Q: How can a small protein grip a site that mixes strand backbone, aromatic rings and charged side chains? The target is a DUF2846 domain-containing protein from Pseudacidovorax.

Target: MTQTRWHAFARRALPVALLGLAGCAALPGREAQVGGAYCFLNPLAHGRPGPCLDGPLPDEETTQDAWHFAPDPQALTVYVVRQNWSDGPHRVGVFLDGRPVADTLPATTLRLRMPPGVHLFALKAEDGRVRTLSVDGRAGDLRLLHIATVAGLWHTDYDWELEPDAVLQARARRTRLVADIRPRPAGSTKECR

Starting minibinder: MEVYPEEKDGKLIVYVDDDYAELEIEDDEDSAFYRDKDRNIDVFFEYDKKTKEWYVAGIAYPR

Here is the predicted structure of the unmutated complex.
Amino acid sequence: MTQTRWHAFARRALPVALLGLAGCAALPGREAQVGGAYCFLNPLAHGRPGPCLDGPLPDEETTQDAWHFAPDPQALTVYVVRQNWSDGPHRVGVFLDGRPVADTLPATTLRLRMPPGVHLFALKAEDGRVRTLSVDGRAGDLRLLHIATVAGLWHTDYDWELEPDAVLQARARRTRLVADIRPRPAGSTKECR
Amino acid sequence: MEVYPEEKDGKLIVYVDDDYAELEIEDDEDSAFYRDKDRNIDVFFEYDKKTKEWYVAGIAYPR
Repeated sequence: MTQTRWHAFARRALPVALLGLAGCAALPGREAQVGGAYCFLNPLAHGRPGPCLDGPLPDEETTQDAWHFAPDPQALTVYVVRQNWSDGPHRVGVFLDGRPVADTLPATTLRLRMPPGVHLFALKAEDGRVRTLSVDGRAGDLRLLHIATVAGLWHTDYDWELEPDAVLQARARRTRLVADIRPRPAGSTKECR
Repeated sequence: MEVYPEEKDGKLIVYVDDDYAELEIEDDEDSAFYRDKDRNIDVFFEYDKKTKEWYVAGIAYPR
């Protein structure tokens, strides 16, 4: 590393006021894949699009709130923290009680606030491999779950890993919060999607 | 766009083109996250214990 100093120049953010058209089409100049709200950009792939997560992404205020790790007195709160980058950007889907709730990329976190009781979490890798974890909690409980990556000889493996809460909270703060969801109970008939 | 890190005096200096930012890192941290709001990108860094260097592990962009 031979060059250690740069002179910073302020960049002007130009406002884009296209509120009336937000639901109609992708704006010109966007580089993300269709349907993606958070996309990997491989720095060695000349801007070739990588995997994307669906949206919407939590805003900055919601994210800062999430990093307080405050329990919800009416819900079981579960954070799902996905391990740092290891082999490359692969989606790992998170399922709750047989229903998909969100996908993850490396260094991303989900906040899920669900009804109290017993819940079955599953991670599903892109190759279809599944690992489950049962979580039981009451209103006002908070759990942190970790999706750990194990590099295999031929493919990446994933599993649920338990770590101390303080460790996972610190890890989560070094990730992007990509979902803040209140999953509905299984069998609900009045879901809006 | 050029992005790279440099560890200096207990901090991680993140260079992005003509700009830079400083991130505080603790002794036991092996990852760091920099959100560049002006460029609307997220930059992820990891520490390679074998080479003893920080590197760009990934870049993502929100929409």

A: It must match hydrogen bonds, shape and charge at once. All structures and outcomes here are computed, not measured. Each variant builds on the template, the best design so far.

Q: Would one expect the E46Y, A57V variant to bind less well than the starting template?

A: Yes, far weaker binding is predicted. In the template, binder Glu46 and Ala57 rest against target Trp85, and Glu46 hydrogen-bonds to its backbone. The variant cannot be placed reliably, so crowding by the larger side chains is only an inference.

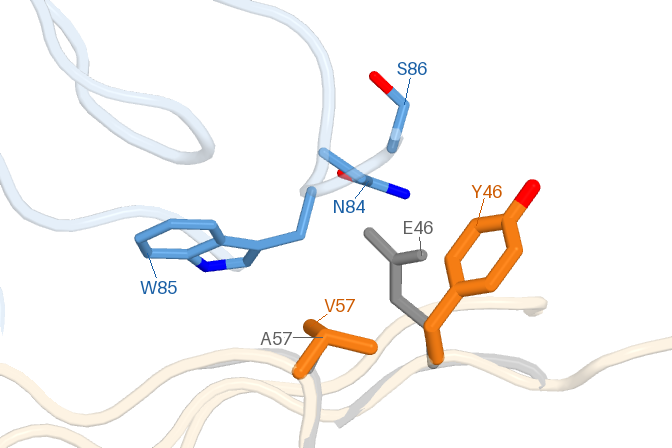
E46Y and A57V overlaid on the template's pose near target Trp85, with old side chains gray, new ones orange and target residues blue. Only one of the repeated predictions is pictured each time, with dashes for its possible hydrogen bonds; the text counts only contacts that most of the models share.

Q: Is binding preserved, improved or reduced following D17N and D42K?

A: Greatly reduced, in the prediction, with no dependable pose. Binder Asp17 has no lasting contact, but Asp42 hydrogen-bonds to target Tyr38 and forms a salt bridge with target Arg176. Lysine plausibly turns that attraction into repulsion, though neither change is tested alone.

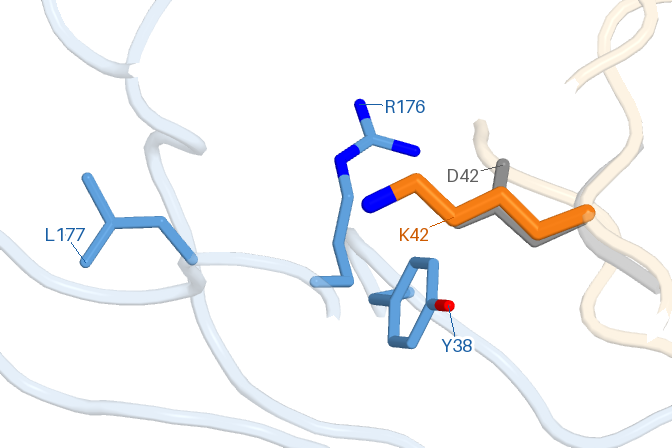
D42K overlaid on the template's pose near target Tyr38 and Arg176.

Q: In which direction do D17L and G58N push binding?

A: Downward, as modelled. Binder position 17 still makes no steady contact. Gly58 only grazes target Phe40 and Trp85, whereas Asn58 presses against them and the binder shifts. A polar amide may fit poorly beside those rings.

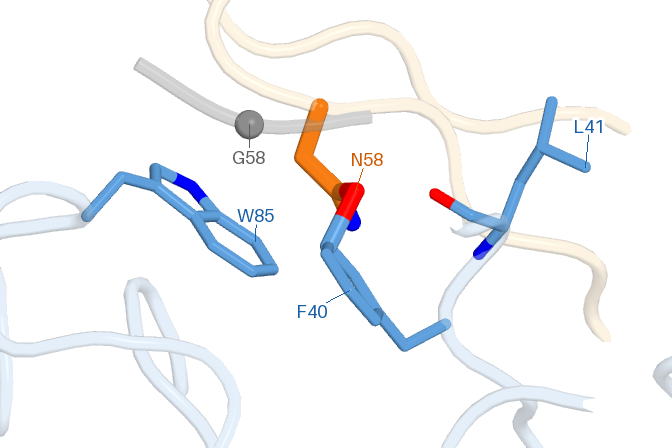
G58N beside target Phe40, Leu41 and Trp85.

Q: Should A60T with Y61F weaken binding?

A: Yes, a large loss is anticipated. Binder Ala60 touches target Tyr38, while binder Tyr61 pairs its backbone with target Cys39 and leans on Leu41. The changes add a branched side chain and remove a ring hydroxyl, but without a reliable pose, the cause stays open.

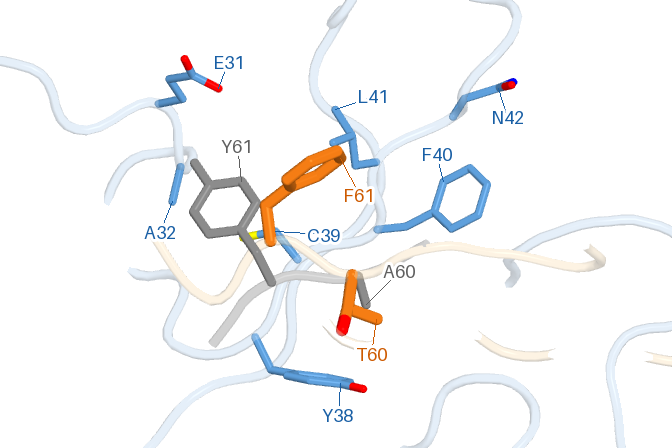
A60T and Y61F overlaid on the template's pose near target Tyr38, Cys39 and Leu41.

Q: Does binding hold, rise or fall after S31E and I59M?

A: It is predicted to hold about level, so the template stays. Binder Ser31 hydrogen-bonds to target Asn84 and Arg174; Glu31 instead lies against Trp85. Binder Met59 keeps the backbone bond to target Leu41 but loses the packing. As the pose shifts, binder Glu29 loses its salt bridge to Arg174, while new hydrogen bonds reach target Trp85, Thr175 and Arg176, perhaps compensating.

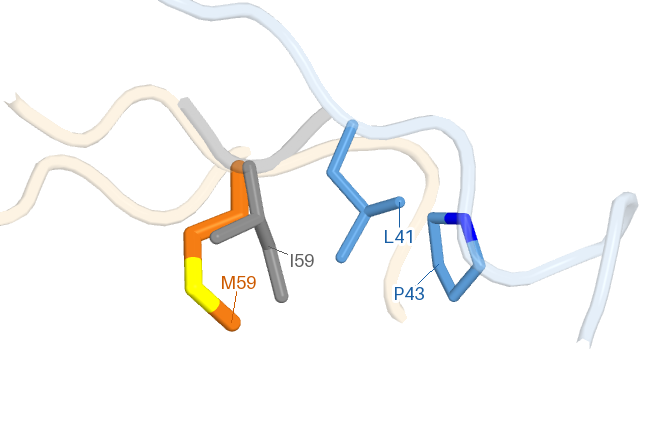
I59M beside target Leu41 and Pro43.

Q: Which way do D42E and R63K move binding?

A: Sharply downward, in the prediction, leaving no trustworthy pose. Binder Asp42 engages target Tyr38 and Arg176, and binder Arg63 lies along target Gly36 and Ala37. Both changes conserve charge, suggesting that length or shape matters at one position or both.

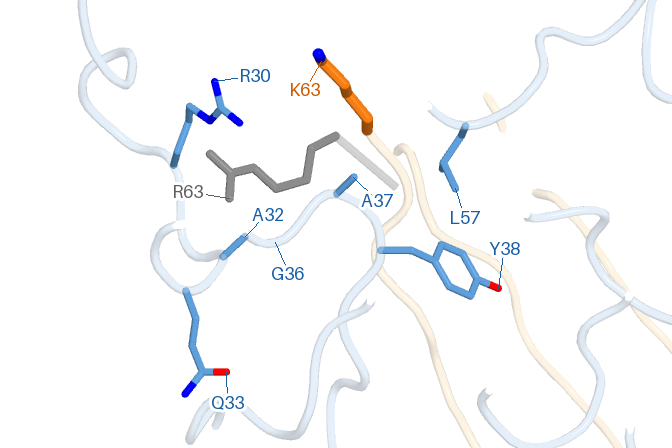
R63K overlaid on the template's pose near target Gly36 and Ala37.

Q: Is weaker binding predicted for R35Q with A60F?

A: No, better binding is expected, and this becomes the template. Binder Ala60 reaches only target Tyr38; in a shifted pose, Phe60 also meets Cys39, Phe40, Trp85 and Leu105. Binder Gln35 removes a positive charge beside target Arg176. Filling a hydrophobic patch and easing repulsion could both contribute.

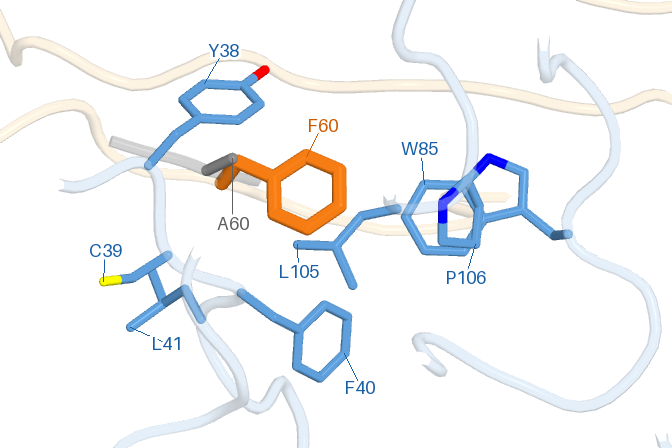
A60F among target Tyr38, Phe40, Trp85 and Leu105.

Q: Is binding preserved, improved or reduced following Y15T and A32Q?

A: Reduced, as computed. Before and after, binder position 15 has no steady contact and position 32 only brushes target Arg174, so their contacts do not explain it. The effect may be indirect: the pose moves, binder Ser31 loses a hydrogen bond to target Gln83, and binder Phe44 leaves target Trp85.

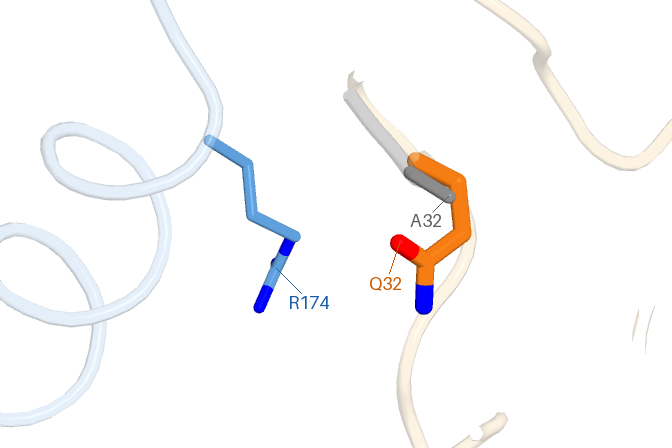
A32Q beside target Arg174.

Q: In which direction do P62I and R63F push binding?

A: Upward, by prediction, and both changes are kept. Like the proline, binder Ile62 sits against target Tyr38 and Leu57. Binder Phe63 retains the backbone bond and packing with target Ala37 and adds Cys39. The extra nonpolar contact may help, as may isoleucine's preference for strands.

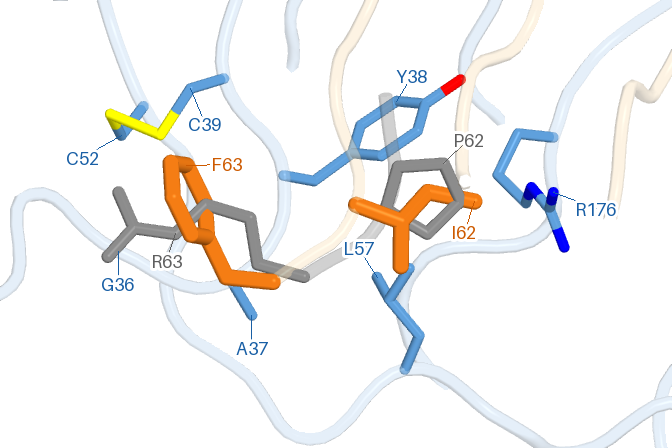
P62I and R63F near target Ala37, Tyr38, Cys39 and Leu57.

Q: Should the F33A, Q35H variant bind less well than the template?

A: No, it is expected to bind better, and it becomes the template. Binder Phe33 covers target Arg174, Thr175 and Arg176, whereas Ala33 touches only Arg174. Binder position 35 trades a glancing contact with Arg176 for a backbone hydrogen bond to target Gln3. The ring seems dispensable here, though neither change can take sole credit.

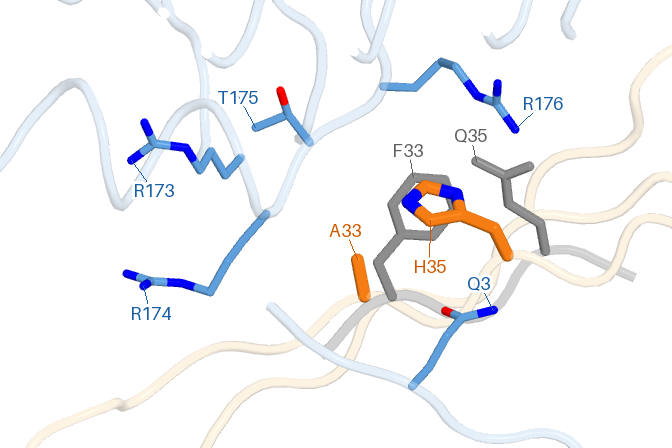
F33A and Q35H near target Gln3, Arg174 and Arg176.

Q: Does binding hold, rise or fall after D19L and D38Q?

A: It falls steeply in the prediction. Binder Asp38 forms a salt bridge with target Arg5, and binder Asp19 skims Arg5 and His7. Neither replacement keeps a steady contact, and the pose shifts. Losing negative charge near that arginine is a likely cause.

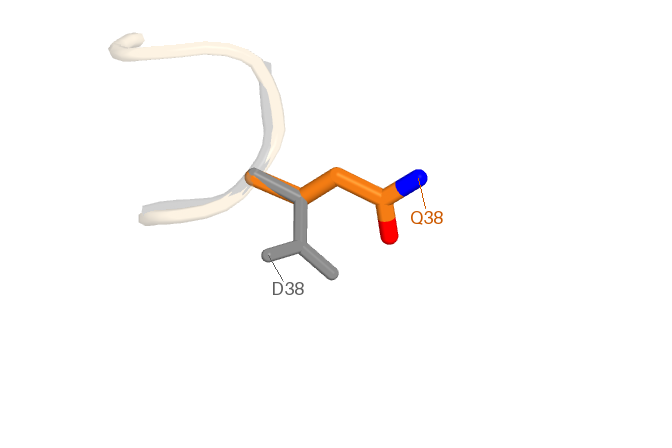
D38Q, with the template binder overlaid on the variant's pose.

Q: Which way do H35R and F60P move binding?

A: Far downward, as modelled, with no credible pose. Binder His35 bonds through its backbone to target Gln3, and Phe60 fills the hydrophobic patch. Proline removes that ring and may distort the strand, while arginine may restore repulsion.

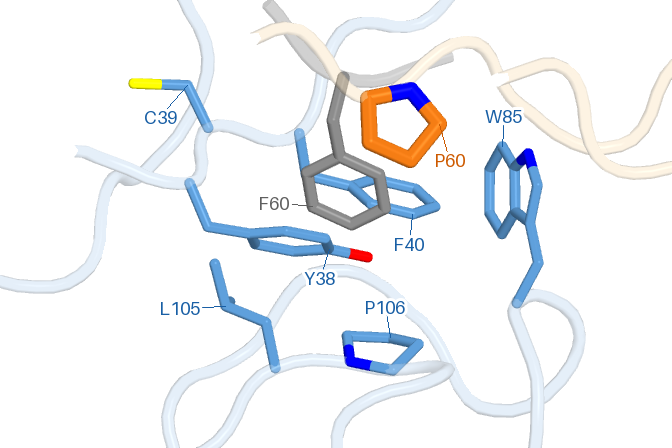
F60P near target Tyr38, Phe40, Trp85 and Leu105.

Q: Would one expect H35R with F44H to weaken binding?

A: Yes, weaker binding is predicted. Binder Arg35 loses the bond to target Gln3 and lies against positively charged Arg176. Binder His44 keeps phenylalanine's contacts with target Trp85 and Ala107 but loses Thr175. Either change could hurt. Since H35R costs less in this pairing, proline probably contributes to the previous variant's larger loss.

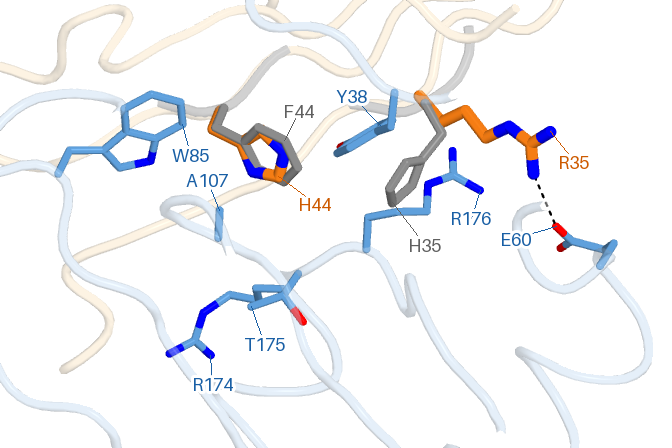
H35R and F44H near target Trp85, Ala107, Thr175 and Arg176.

Q: Is binding preserved, improved or reduced following E22I and L23P?

A: Much reduced, by prediction. Binder Leu23 rests on target Gln3, and binder Glu22 lightly touches Gln3 and Thr4. These contacts vanish as the pose moves. Proline lacks a backbone amide hydrogen and may disrupt this binder strand.

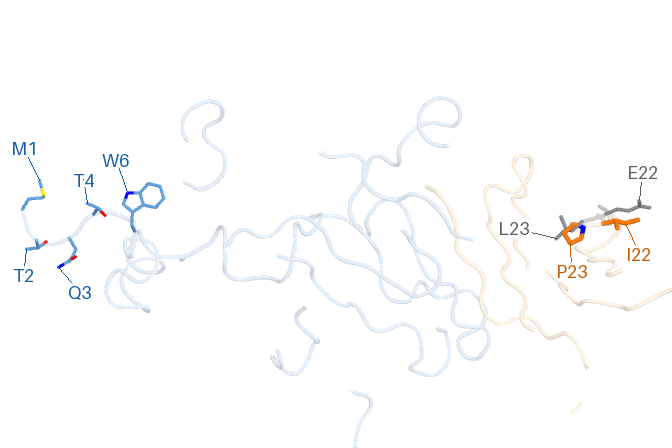
E22I and L23P near target Gln3 and Thr4.

Q: In which direction do K37R and F60W push binding?

A: Strongly downward, as computed, and the variant's placement is uncertain. In the template, binder Lys37 forms a salt bridge with target Glu60, and binder Phe60 nestles in the hydrophobic patch. Tryptophan may be too bulky there, though arginine could also disturb the charge pair's geometry.

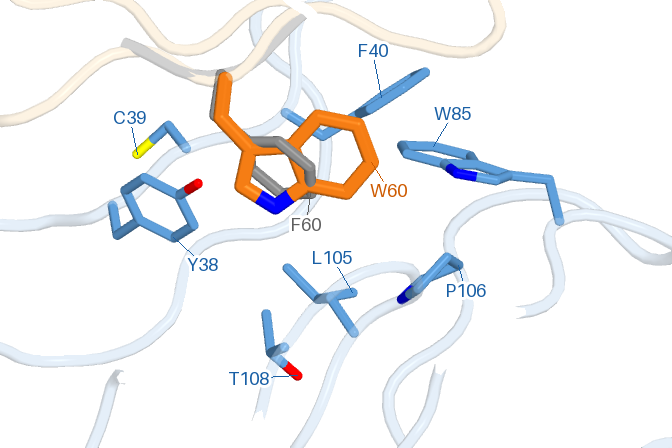
F60W overlaid on the template's pose near target Tyr38, Phe40, Trp85 and Leu105.

Q: Which design comes out best?

A: The one carrying F33A, R35H, A60F, P62I and R63F relative to the start. Its predicted binding is far better, and its interface is modelled with confidence.

Final sequence: MEVYPEEKDGKLIVYVDDDYAELEIEDDEDSAAYHDKDRNIDVFFEYDKKTKEWYVAGIFYIF

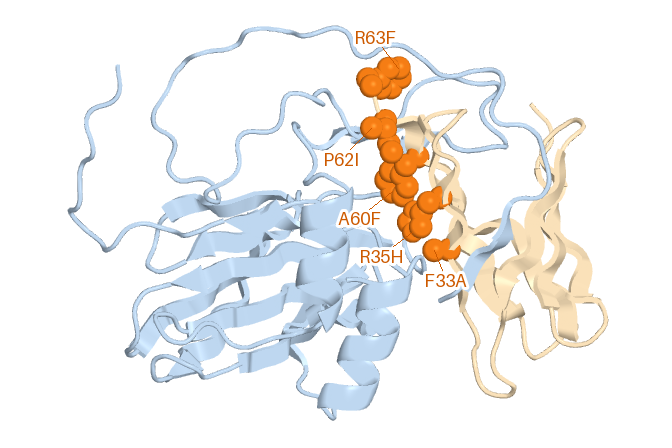
The final complex, with the target pale blue, the binder pale orange and side chains that differ from the start as orange spheres.

Q: What does this target want from a binder?

A: The predictions favor backbone pairing from binder positions 59, 61 and 63 to target Leu41, Cys39, Ala37 and Gly36. Along that stretch they favor nonpolar binder side chains: Phe60 among the target's aromatic rings, then Ile62 and Phe63. Binder Phe44, Glu46 and Ala57 lie against target Trp85, with a small Gly58 nearby.

Around this core, they favor complementary charges: binder Glu29 with target Arg174, Asp42 with Arg176, Asp36 and Asp38 with Arg5, and Lys37 with Glu60. Alanine suffices at binder position 33 alongside His35.

Because the changes come in pairs, the cautions are inferences: avoid positive charge near target Arg176, loss of the acids near target Arg5, proline at binder positions 23 and 60, extra bulk at 46, 57 and 58, and a ring larger than phenylalanine's at 60.